An arginine projecting from a helix, next to a tyrosine and a turn away from an aspartate, was the most distinctive residue of this site on a transcriptional regulator from Natronobacterium. An 89-residue minibinder was modelled against it. All structures and effects on binding described here came from computational prediction, not from laboratory tests.

Target sequence: MSRYTSPRVDDSTDNGTILGLLSDDYAREILQALSEDPATAEELTDRCSGSKVTVYRRLNDLEENSLVSATTDISRDGHHCKVYRNALSEVTVSITGDGPEVEVVRTGGRQ

Starting binder sequence: HLPVKELEPIRVEFDEKEDDVLVEVEIDGQPLNFLIRGFQETVKKGSTPEMVDMEIGEKVTVKPTQLGENEYELVFEYDGVIYIVRIER

Predicted structure:
Amino acid sequence: MSRYTSPRVDDSTDNGTILGLLSDDYAREILQALSEDPATAEELTDRCSGSKVTVYRRLNDLEENSLVSATTDISRDGHHCKVYRNALSEVTVSITGDGPEVEVVRTGGRQ
Amino acid sequence: HLPVKELEPIRVEFDEKEDDVLVEVEIDGQPLNFLIRGFQETVKKGSTPEMVDMEIGEKVTVKPTQLGENEYELVFEYDGVIYIVRIER
């Protein structure tokens, strides 16, 4: 007899993780801040409502899922620092015969 | 064979809800922040997976050891040096 094999959204996959991040208030606050200007993790801590460890956790999750991107710049103090930028353009959720499907369009176009 | 150095952390912040710890250190004038996710499980496993520090993007693996009820030792290799950081909860 066949076993259940239908795809499903969960937090351990790209689709489930992305939807979970978008439902999180801290992650959305970070994305909103980065839509205004690029920022370091320290600058985001100052602008966002979470604790430093909370902001860093959400920023790490966002980068792991390519919803933000980063480059290493030299700060005014001469130190190297990671500067984060929004990389999320659009998310579309469609209901299909195989269940929910998520399409993510990142900065730089739809592919 | 690698040199070993002890560091004092600049900042240690625990998040009880997520069981995370953020540890900030300074190496040669460069601040680094390590986010260790699932800290108690990581202590039980003895190592993080390879992770990227949040300040400059370097890849590290951190190996925590519990020294006492609220005392831990974190060991990682960075730029050819083994660093030891002691933290308290």
């Amino acid at each position: 007899m066949s076993r259940y094999t239908s795809p499903r959204v969960d937090d351990s996959t790209d689709n489930g993780t992305i939807l979970g991040l978008l439902s999180d208030d801290y992650a959305r606050e970070i994305l909103q801040a980065l839509s205004e200007d690029p920022a370091t993790a320290e600058e985001l801590t100052d602008r966002c409502s979470g604790s430093k460890v909370t902001v860093y956790r959400r920023l790490n999750d966002l980068e792991e899922n390519s919803l933000v991107s980063a480059t290493t710049d030299i700060s005014r103090d001469g130190h190297h620092c990671k500067v984060y930028r929004n990389a999320l353009s659009e998310v579309t959720v469609s209901i299909t015969g195989d269940g929910p499907e998520v399409e993510v369009v990142r900065t730089g176009g739809r592919q | 064979h690698l040199p070993v150095k002890e560091l004092e952390p600049i900042r240690v912040e625990f998040d009880e809800k997520e069981d995370d710890v953020l540890v900030e250190v300074e190496i040669d004038g460069q601040p680094l922040n390590f986010l260790i996710r699932g800290f108690q499980e990581t202590v039980k496993k003895g190592s993080t997976p390879e992770m990227v520090d949040m300040e400059i993007g370097e890849k590290v693996t951190v190996k925590p050891t519990q020294l006492g009820e609220n005392e831990y030792e974190l060991v990682f290799e960075y730029d050819g040096v083994i660093y030891i950081v002691r933290i308290e909860r």

That arginine was the target's Arg57. The binder laid several strands across the helix bearing it, while a binder loop reached the target's strand around Lys82. Each design made substitutions in the parent, the best binder up to that point, and was compared with it.

## Design 1: positions 20 and 54

As a variant of the starting binder, Asp20→Trp/Met54→Asn was predicted to bind far more weakly. Asp20 had formed a salt bridge with target Arg57, and Met54 had rested against target Tyr56, Leu59 and Asn60. The variant could not be docked reliably. Losing either the charge pair or the nonpolar contact could have been responsible.

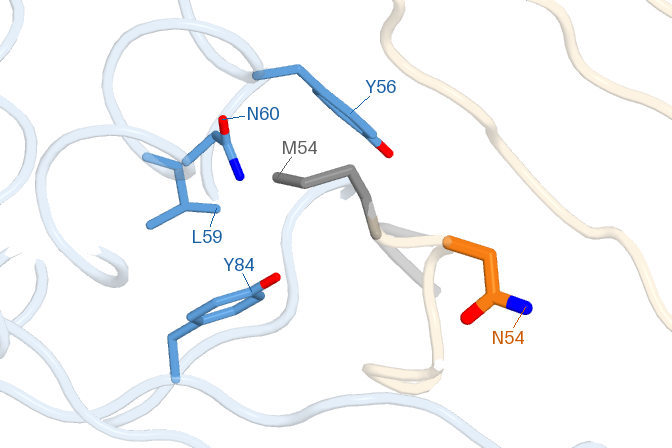
Met54→Asn, laid onto the parent's pose near target Tyr56, Leu59, Asn60 and Tyr84, with the old side chain gray, the new one orange and target residues blue. In every panel, a dashed line is a polar contact in that particular model; the discussion ignores those that don't recur across predictions.

## Design 2: position 32

Leu32→Tyr scored better than the parent for predicted binding. Neither side chain made lasting contact with the target, so the contacts did not explain the gain. This design became the parent.

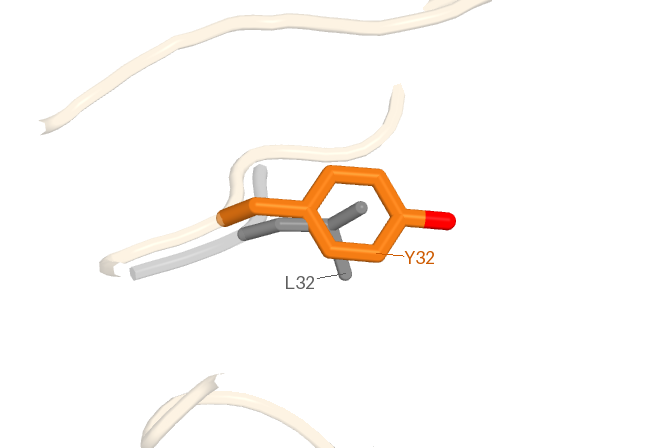
Leu32→Tyr, with no target residue near enough to draw.

## Design 3: positions 13 and 37

After Glu13→Leu/Arg37→Glu, the computed affinity was much lower. Leu13 touched target Lys52 and Val53 but lacked the glutamate's hydrogen bonds to their backbone and to target Ser51. Glu37 gained a salt bridge with target Arg57, yet put negative charge beside target Asp61 and Glu64, the arginine's former partners. Binder Glu24 also lost its bridge to target Lys52. Either substitution could have been costly.

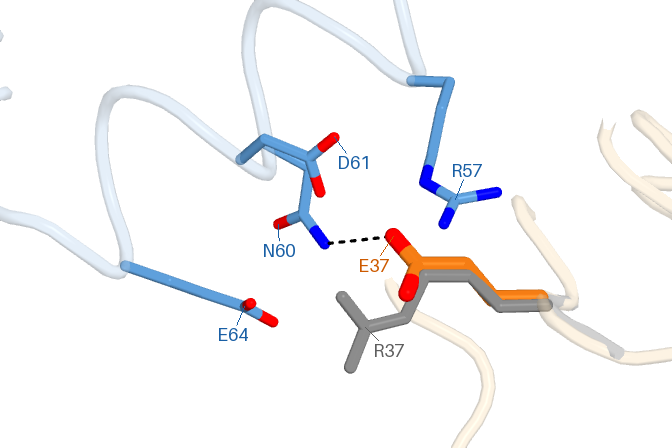
Arg37→Glu among target Arg57, Asn60, Asp61 and Glu64.

## Design 4: positions 55 and 57

When Glu55→Val/Gly57→Glu was introduced, modelled binding was greatly weakened. Val55 kept the backbone hydrogen bond with target Lys82 but could not replace the glutamate's bond to target Tyr56. Glu57 leaned against Lys82, and binder Asn33 switched its hydrogen bond from target Lys52 to Tyr56. The lost polar contact may have mattered, as may the loss of a flexible glycine.

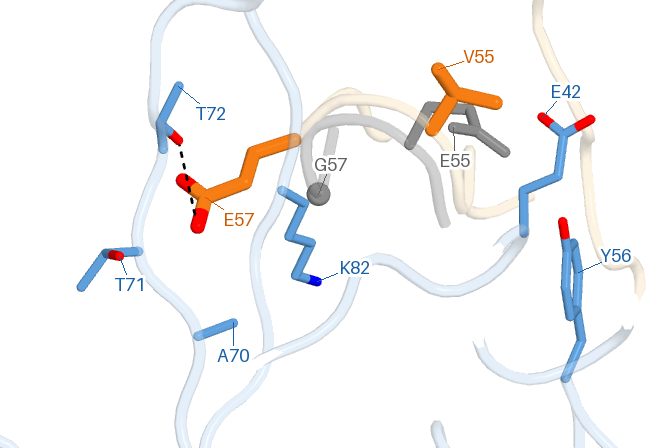
Glu55→Val/Gly57→Glu near target Glu42, Tyr56 and Lys82.

## Design 5: position 33

Against the parent, Asn33→Val likely lost on predicted binding. Both residues lay against target Tyr56, but only asparagine hydrogen-bonded to target Lys52. Nonpolar contact alone seemed insufficient here.

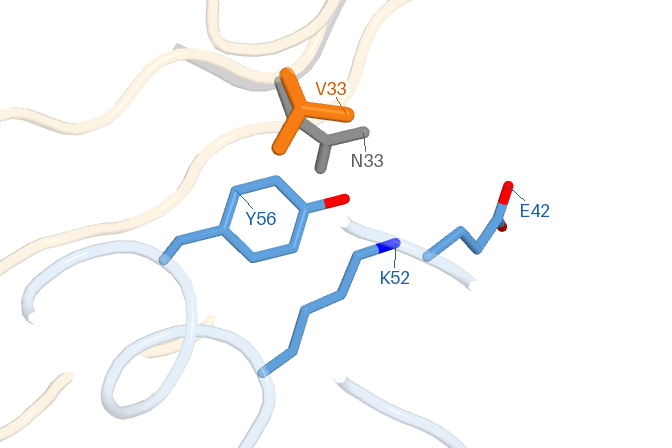
Asn33→Val beside target Glu42, Lys52 and Tyr56.

## Design 6: positions 11 and 30

Arg11→Phe/Gln30→Val was predicted to be a stronger binder than the parent. Arg11 had held a positive charge near target Lys52, whereas Phe11 nestled against that lysine. Val30 kept contact with target His79 but gave up the glutamine's interactions with target His80. Binder Met54 and Glu55 gained hydrogen bonds to target Tyr84 and the backbone of target Glu42, respectively. Relief of repulsion was a plausible reason, though neither substitution was tested alone. Both were carried forward.

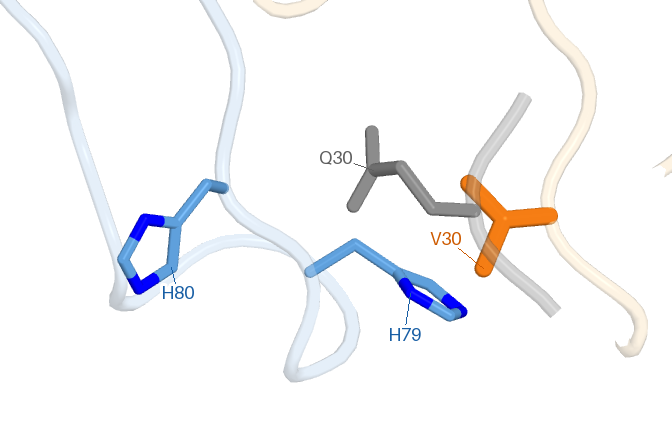
Gln30→Val next to target His79 and His80.

## Design 7: position 37

Arg37→Gln fared worse than the parent in the prediction. Glutamine still touched target Arg57 but lost the hydrogen bond to target Asn60 and the salt bridges with target Asp61 and Glu64. Those attractions apparently outweighed any repulsion between the two arginines.

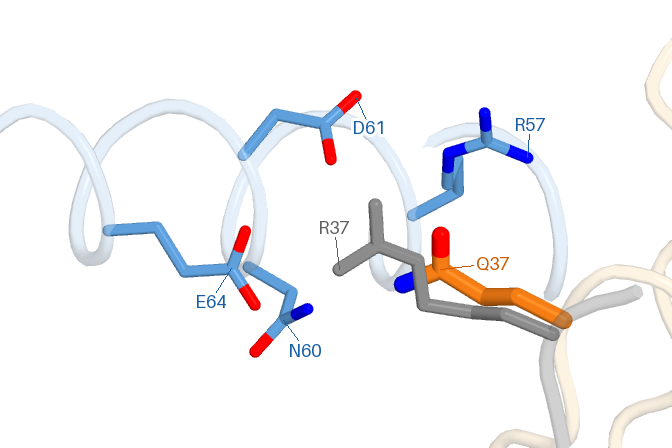
Arg37→Gln facing target Arg57, Asn60, Asp61 and Glu64.

## Design 8: position 20

After Asp20→Phe, the expected affinity fell sharply. The ring lay against target Arg57 but could not form the aspartate's salt bridge. Binder Asp15 picked up a bridge to that arginine, while binder Glu18 lost one to target Arg58. This single substitution suggested that position 20 needed a negative charge, a small side chain, or both.

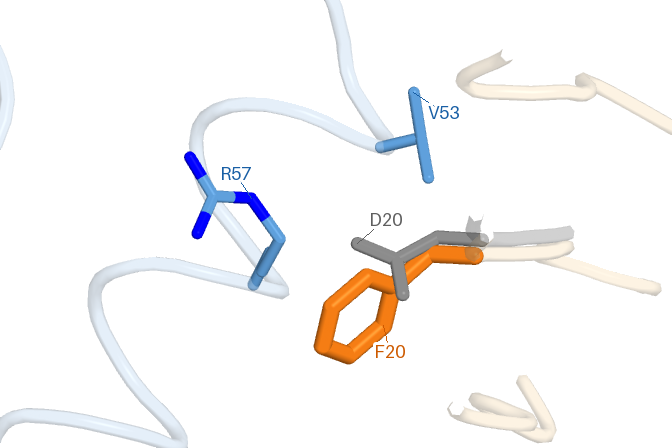
Asp20→Phe near target Val53 and Arg57.

## Design 9: positions 54 and 55

Introducing Met54→Ala/Glu55→Leu weakened modelled binding. Alanine was too short to reach the methionine's partners, target Tyr56, Leu59 and Asn60, and the backbone bond to target Tyr84 vanished. Leu55 only grazed target Lys82, without the glutamate's hydrogen bonds to it or to target Glu42 and Tyr56. Both loop positions had let go, so their shares of the loss were unclear.

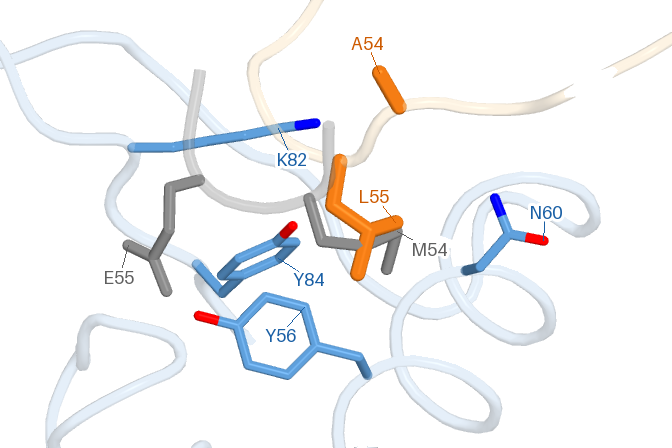
Met54→Ala/Glu55→Leu, with the old binder laid onto the new pose, near target Tyr56, Asn60, Lys82 and Tyr84.

## Design 10: position 14

Phe14→Leu likely lost to the parent on computed binding. Phe14 had only brushed target Val53, and leucine made no persistent contact. Binder Asp15 also came away from Val53, hinting that the ring helped position its strand.

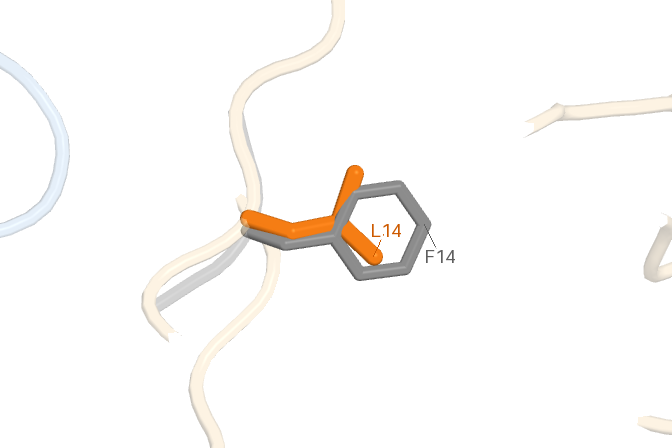
Phe14→Leu, with no target residue within drawing range.

## Design 11: positions 11 and 14

The Phe11→Leu/Phe14→Tyr variant was a weaker binder in the model. Leu11 scarcely reached target Lys52, Tyr14 had no stable target contact, and binder Glu13 lost its hydrogen bond to target Ser51. A broad ring may have covered the lysine's hydrocarbon stem better than leucine did, but the change at position 14 could equally have been responsible.

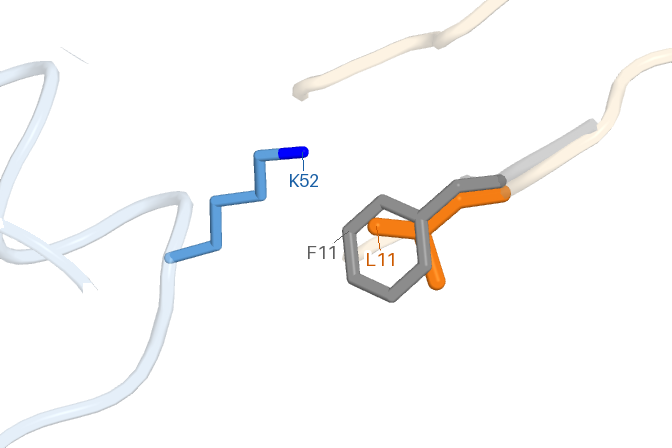
Phe11→Leu beside target Lys52.

## Design 12: position 55

Glu55→Asp came out ahead of the parent on predicted binding. The shorter acid kept its hydrogen bond to target Tyr56 and its backbone bond with target Lys82, and now also pressed against the tyrosine. It gave up direct contact with target Glu42, though the like charges remained close. Binder Asn33 gained a hydrogen bond to Glu42, and binder Met54 settled against target Tyr84. A snugger loop may have explained the gain, and this design became the parent.

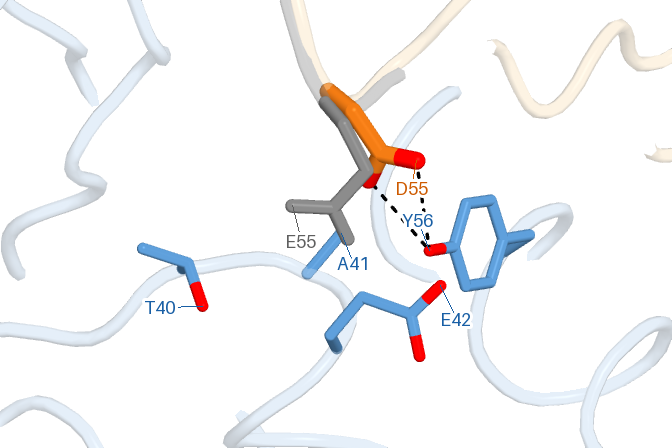
Glu55→Asp near target Thr40, Ala41, Glu42 and Tyr56.

## Design 13: position 37

After Arg37→Ser, the predicted affinity was far lower. Serine hydrogen-bonded to target Arg57 but made none of the arginine's links to target Asn60, Asp61 and Glu64. Binder Glu18 lost a salt bridge with Arg57, and the loop at positions 54 and 55 loosened. As with glutamine, a neutral residue seemed a poor match for the acidic patch.

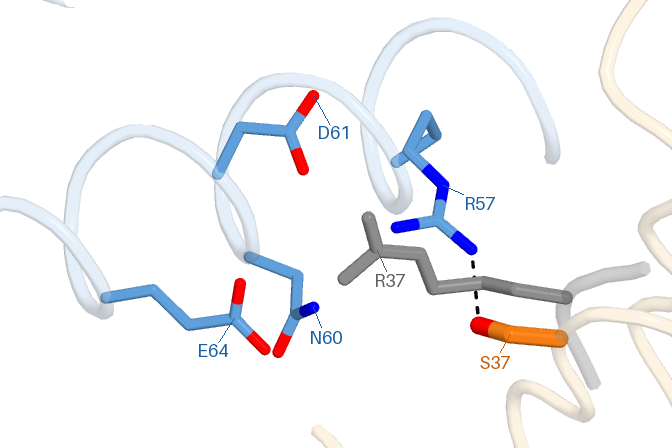
Arg37→Ser opposite target Arg57, Asn60, Asp61 and Glu64.

## Design 14: positions 21 and 37

When Val21→Ala/Arg37→Ser was introduced, computed binding was severely weakened. Position 21 only skimmed target Val53 with either side chain. Ser37 again lacked the salt bridges, and binder Asp55 lost its hydrogen bond to target Tyr56. Serine alone had already caused a large drop, so alanine's own effect was unresolved.

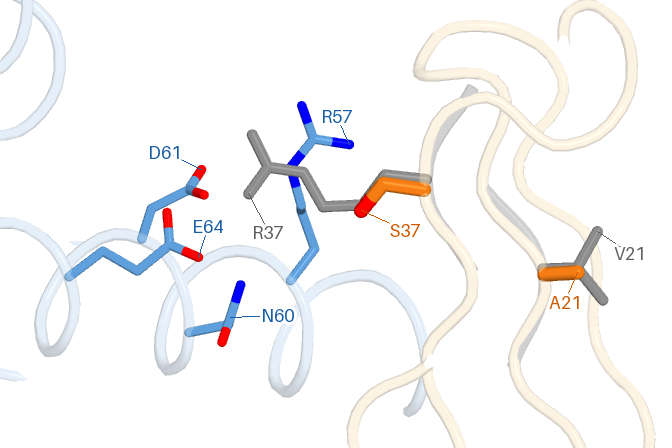
Val21→Ala/Arg37→Ser, with target Arg57, Asn60, Asp61 and Glu64.

## Design 15: positions 37 and 55

Against the parent, Arg37→Ser/Asp55→Glu likely lost by a wide margin in modelled binding. Ser37 held no lasting target contact. Glu55 kept the hydrogen bonds to target Tyr56 and Lys82 but no longer lay against the tyrosine. Earlier single substitutions had favored both arginine and aspartate, and the serine probably accounted for much of this loss.

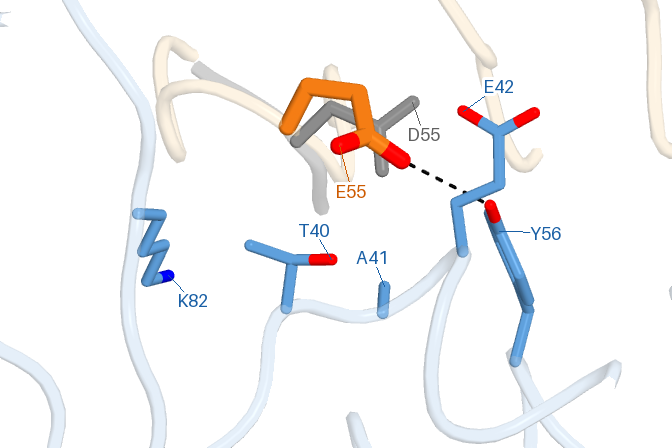
Asp55→Glu near target Glu42, Tyr56 and Lys82.

## Design 16: position 20

Asp20→Arg was predicted to be a much weaker binder than the parent. No dependable pose emerged, so the new contacts were unknown. A long, positive side chain replacing the partner of target Arg57 would presumably have brought repulsion and crowding, consistent with the results for bulky neutral residues here.

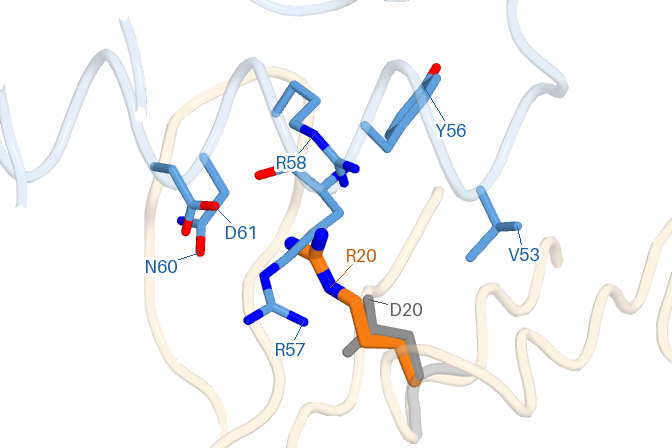
Asp20→Arg, laid onto the parent's pose near target Val53, Tyr56, Arg57 and Arg58.

## Design 17: positions 13 and 37

Glu13→Leu/Arg37→Tyr fared far worse than the parent on predicted binding, and the model could not place it with confidence. Leucine could not supply the hydrogen bonds around target Ser51, and tyrosine had no charge for target Asp61 and Glu64. Glu13 was never replaced alone, so its importance remained an inference.

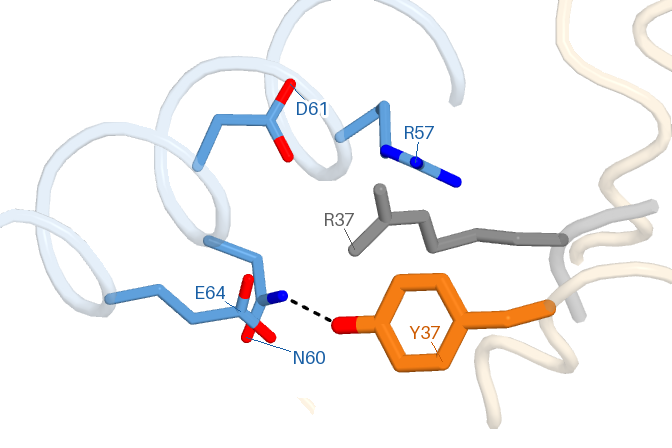
Arg37→Tyr near target Arg57, Asn60, Asp61 and Glu64.

## What the predictions favored

Design 12 was the best overall, carrying Arg11→Phe/Gln30→Val/Leu32→Tyr/Glu55→Asp. It was predicted to bind far better than the starting binder, with a confidently modelled interface.

Final binder sequence: HLPVKELEPIFVEFDEKEDDVLVEVEIDGVPYNFLIRGFQETVKKGSTPEMVDMDIGEKVTVKPTQLGENEYELVFEYDGVIYIVRIER

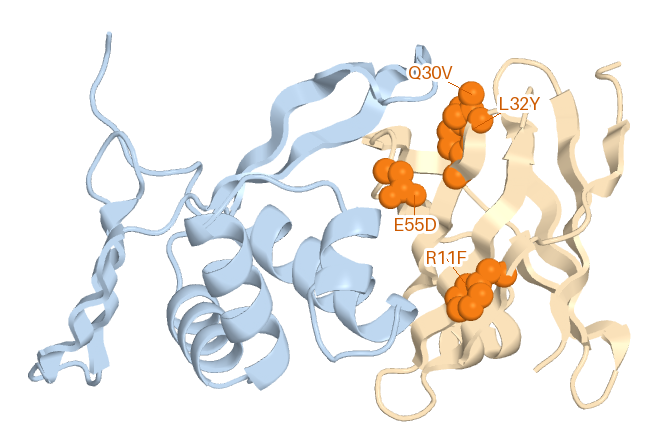
The final complex, with the target pale blue, the binder pale orange and side chains that differ from the start as orange spheres.

The predictions most clearly favored matching the charges along the target helix: a small acid at binder position 20 for target Arg57, and arginine at binder position 37 for target Asn60, Asp61 and Glu64. Around target Tyr56, they favored the hydrogen-bonding binder residues Asn33 and Asp55, with aspartate preferred to glutamate.

With less certainty, because these positions changed only in pairs, they favored a long nonpolar residue at binder position 54 for target Tyr56, Leu59 and Tyr84, a ring at 11 against target Lys52, and a hydrogen-bond acceptor at 13 near target Ser51. Binder Val30 touched target His79, but its own contribution was unknown. Binder Phe14 and Tyr32 were preferred to leucine despite little or no direct contact.

The changes to avoid, by these predictions, were bulky or positive residues at binder position 20, neutral or acidic ones at 37, and nonpolar replacements that removed the side-chain hydrogen bonds at 33 and probably at 13 and 55.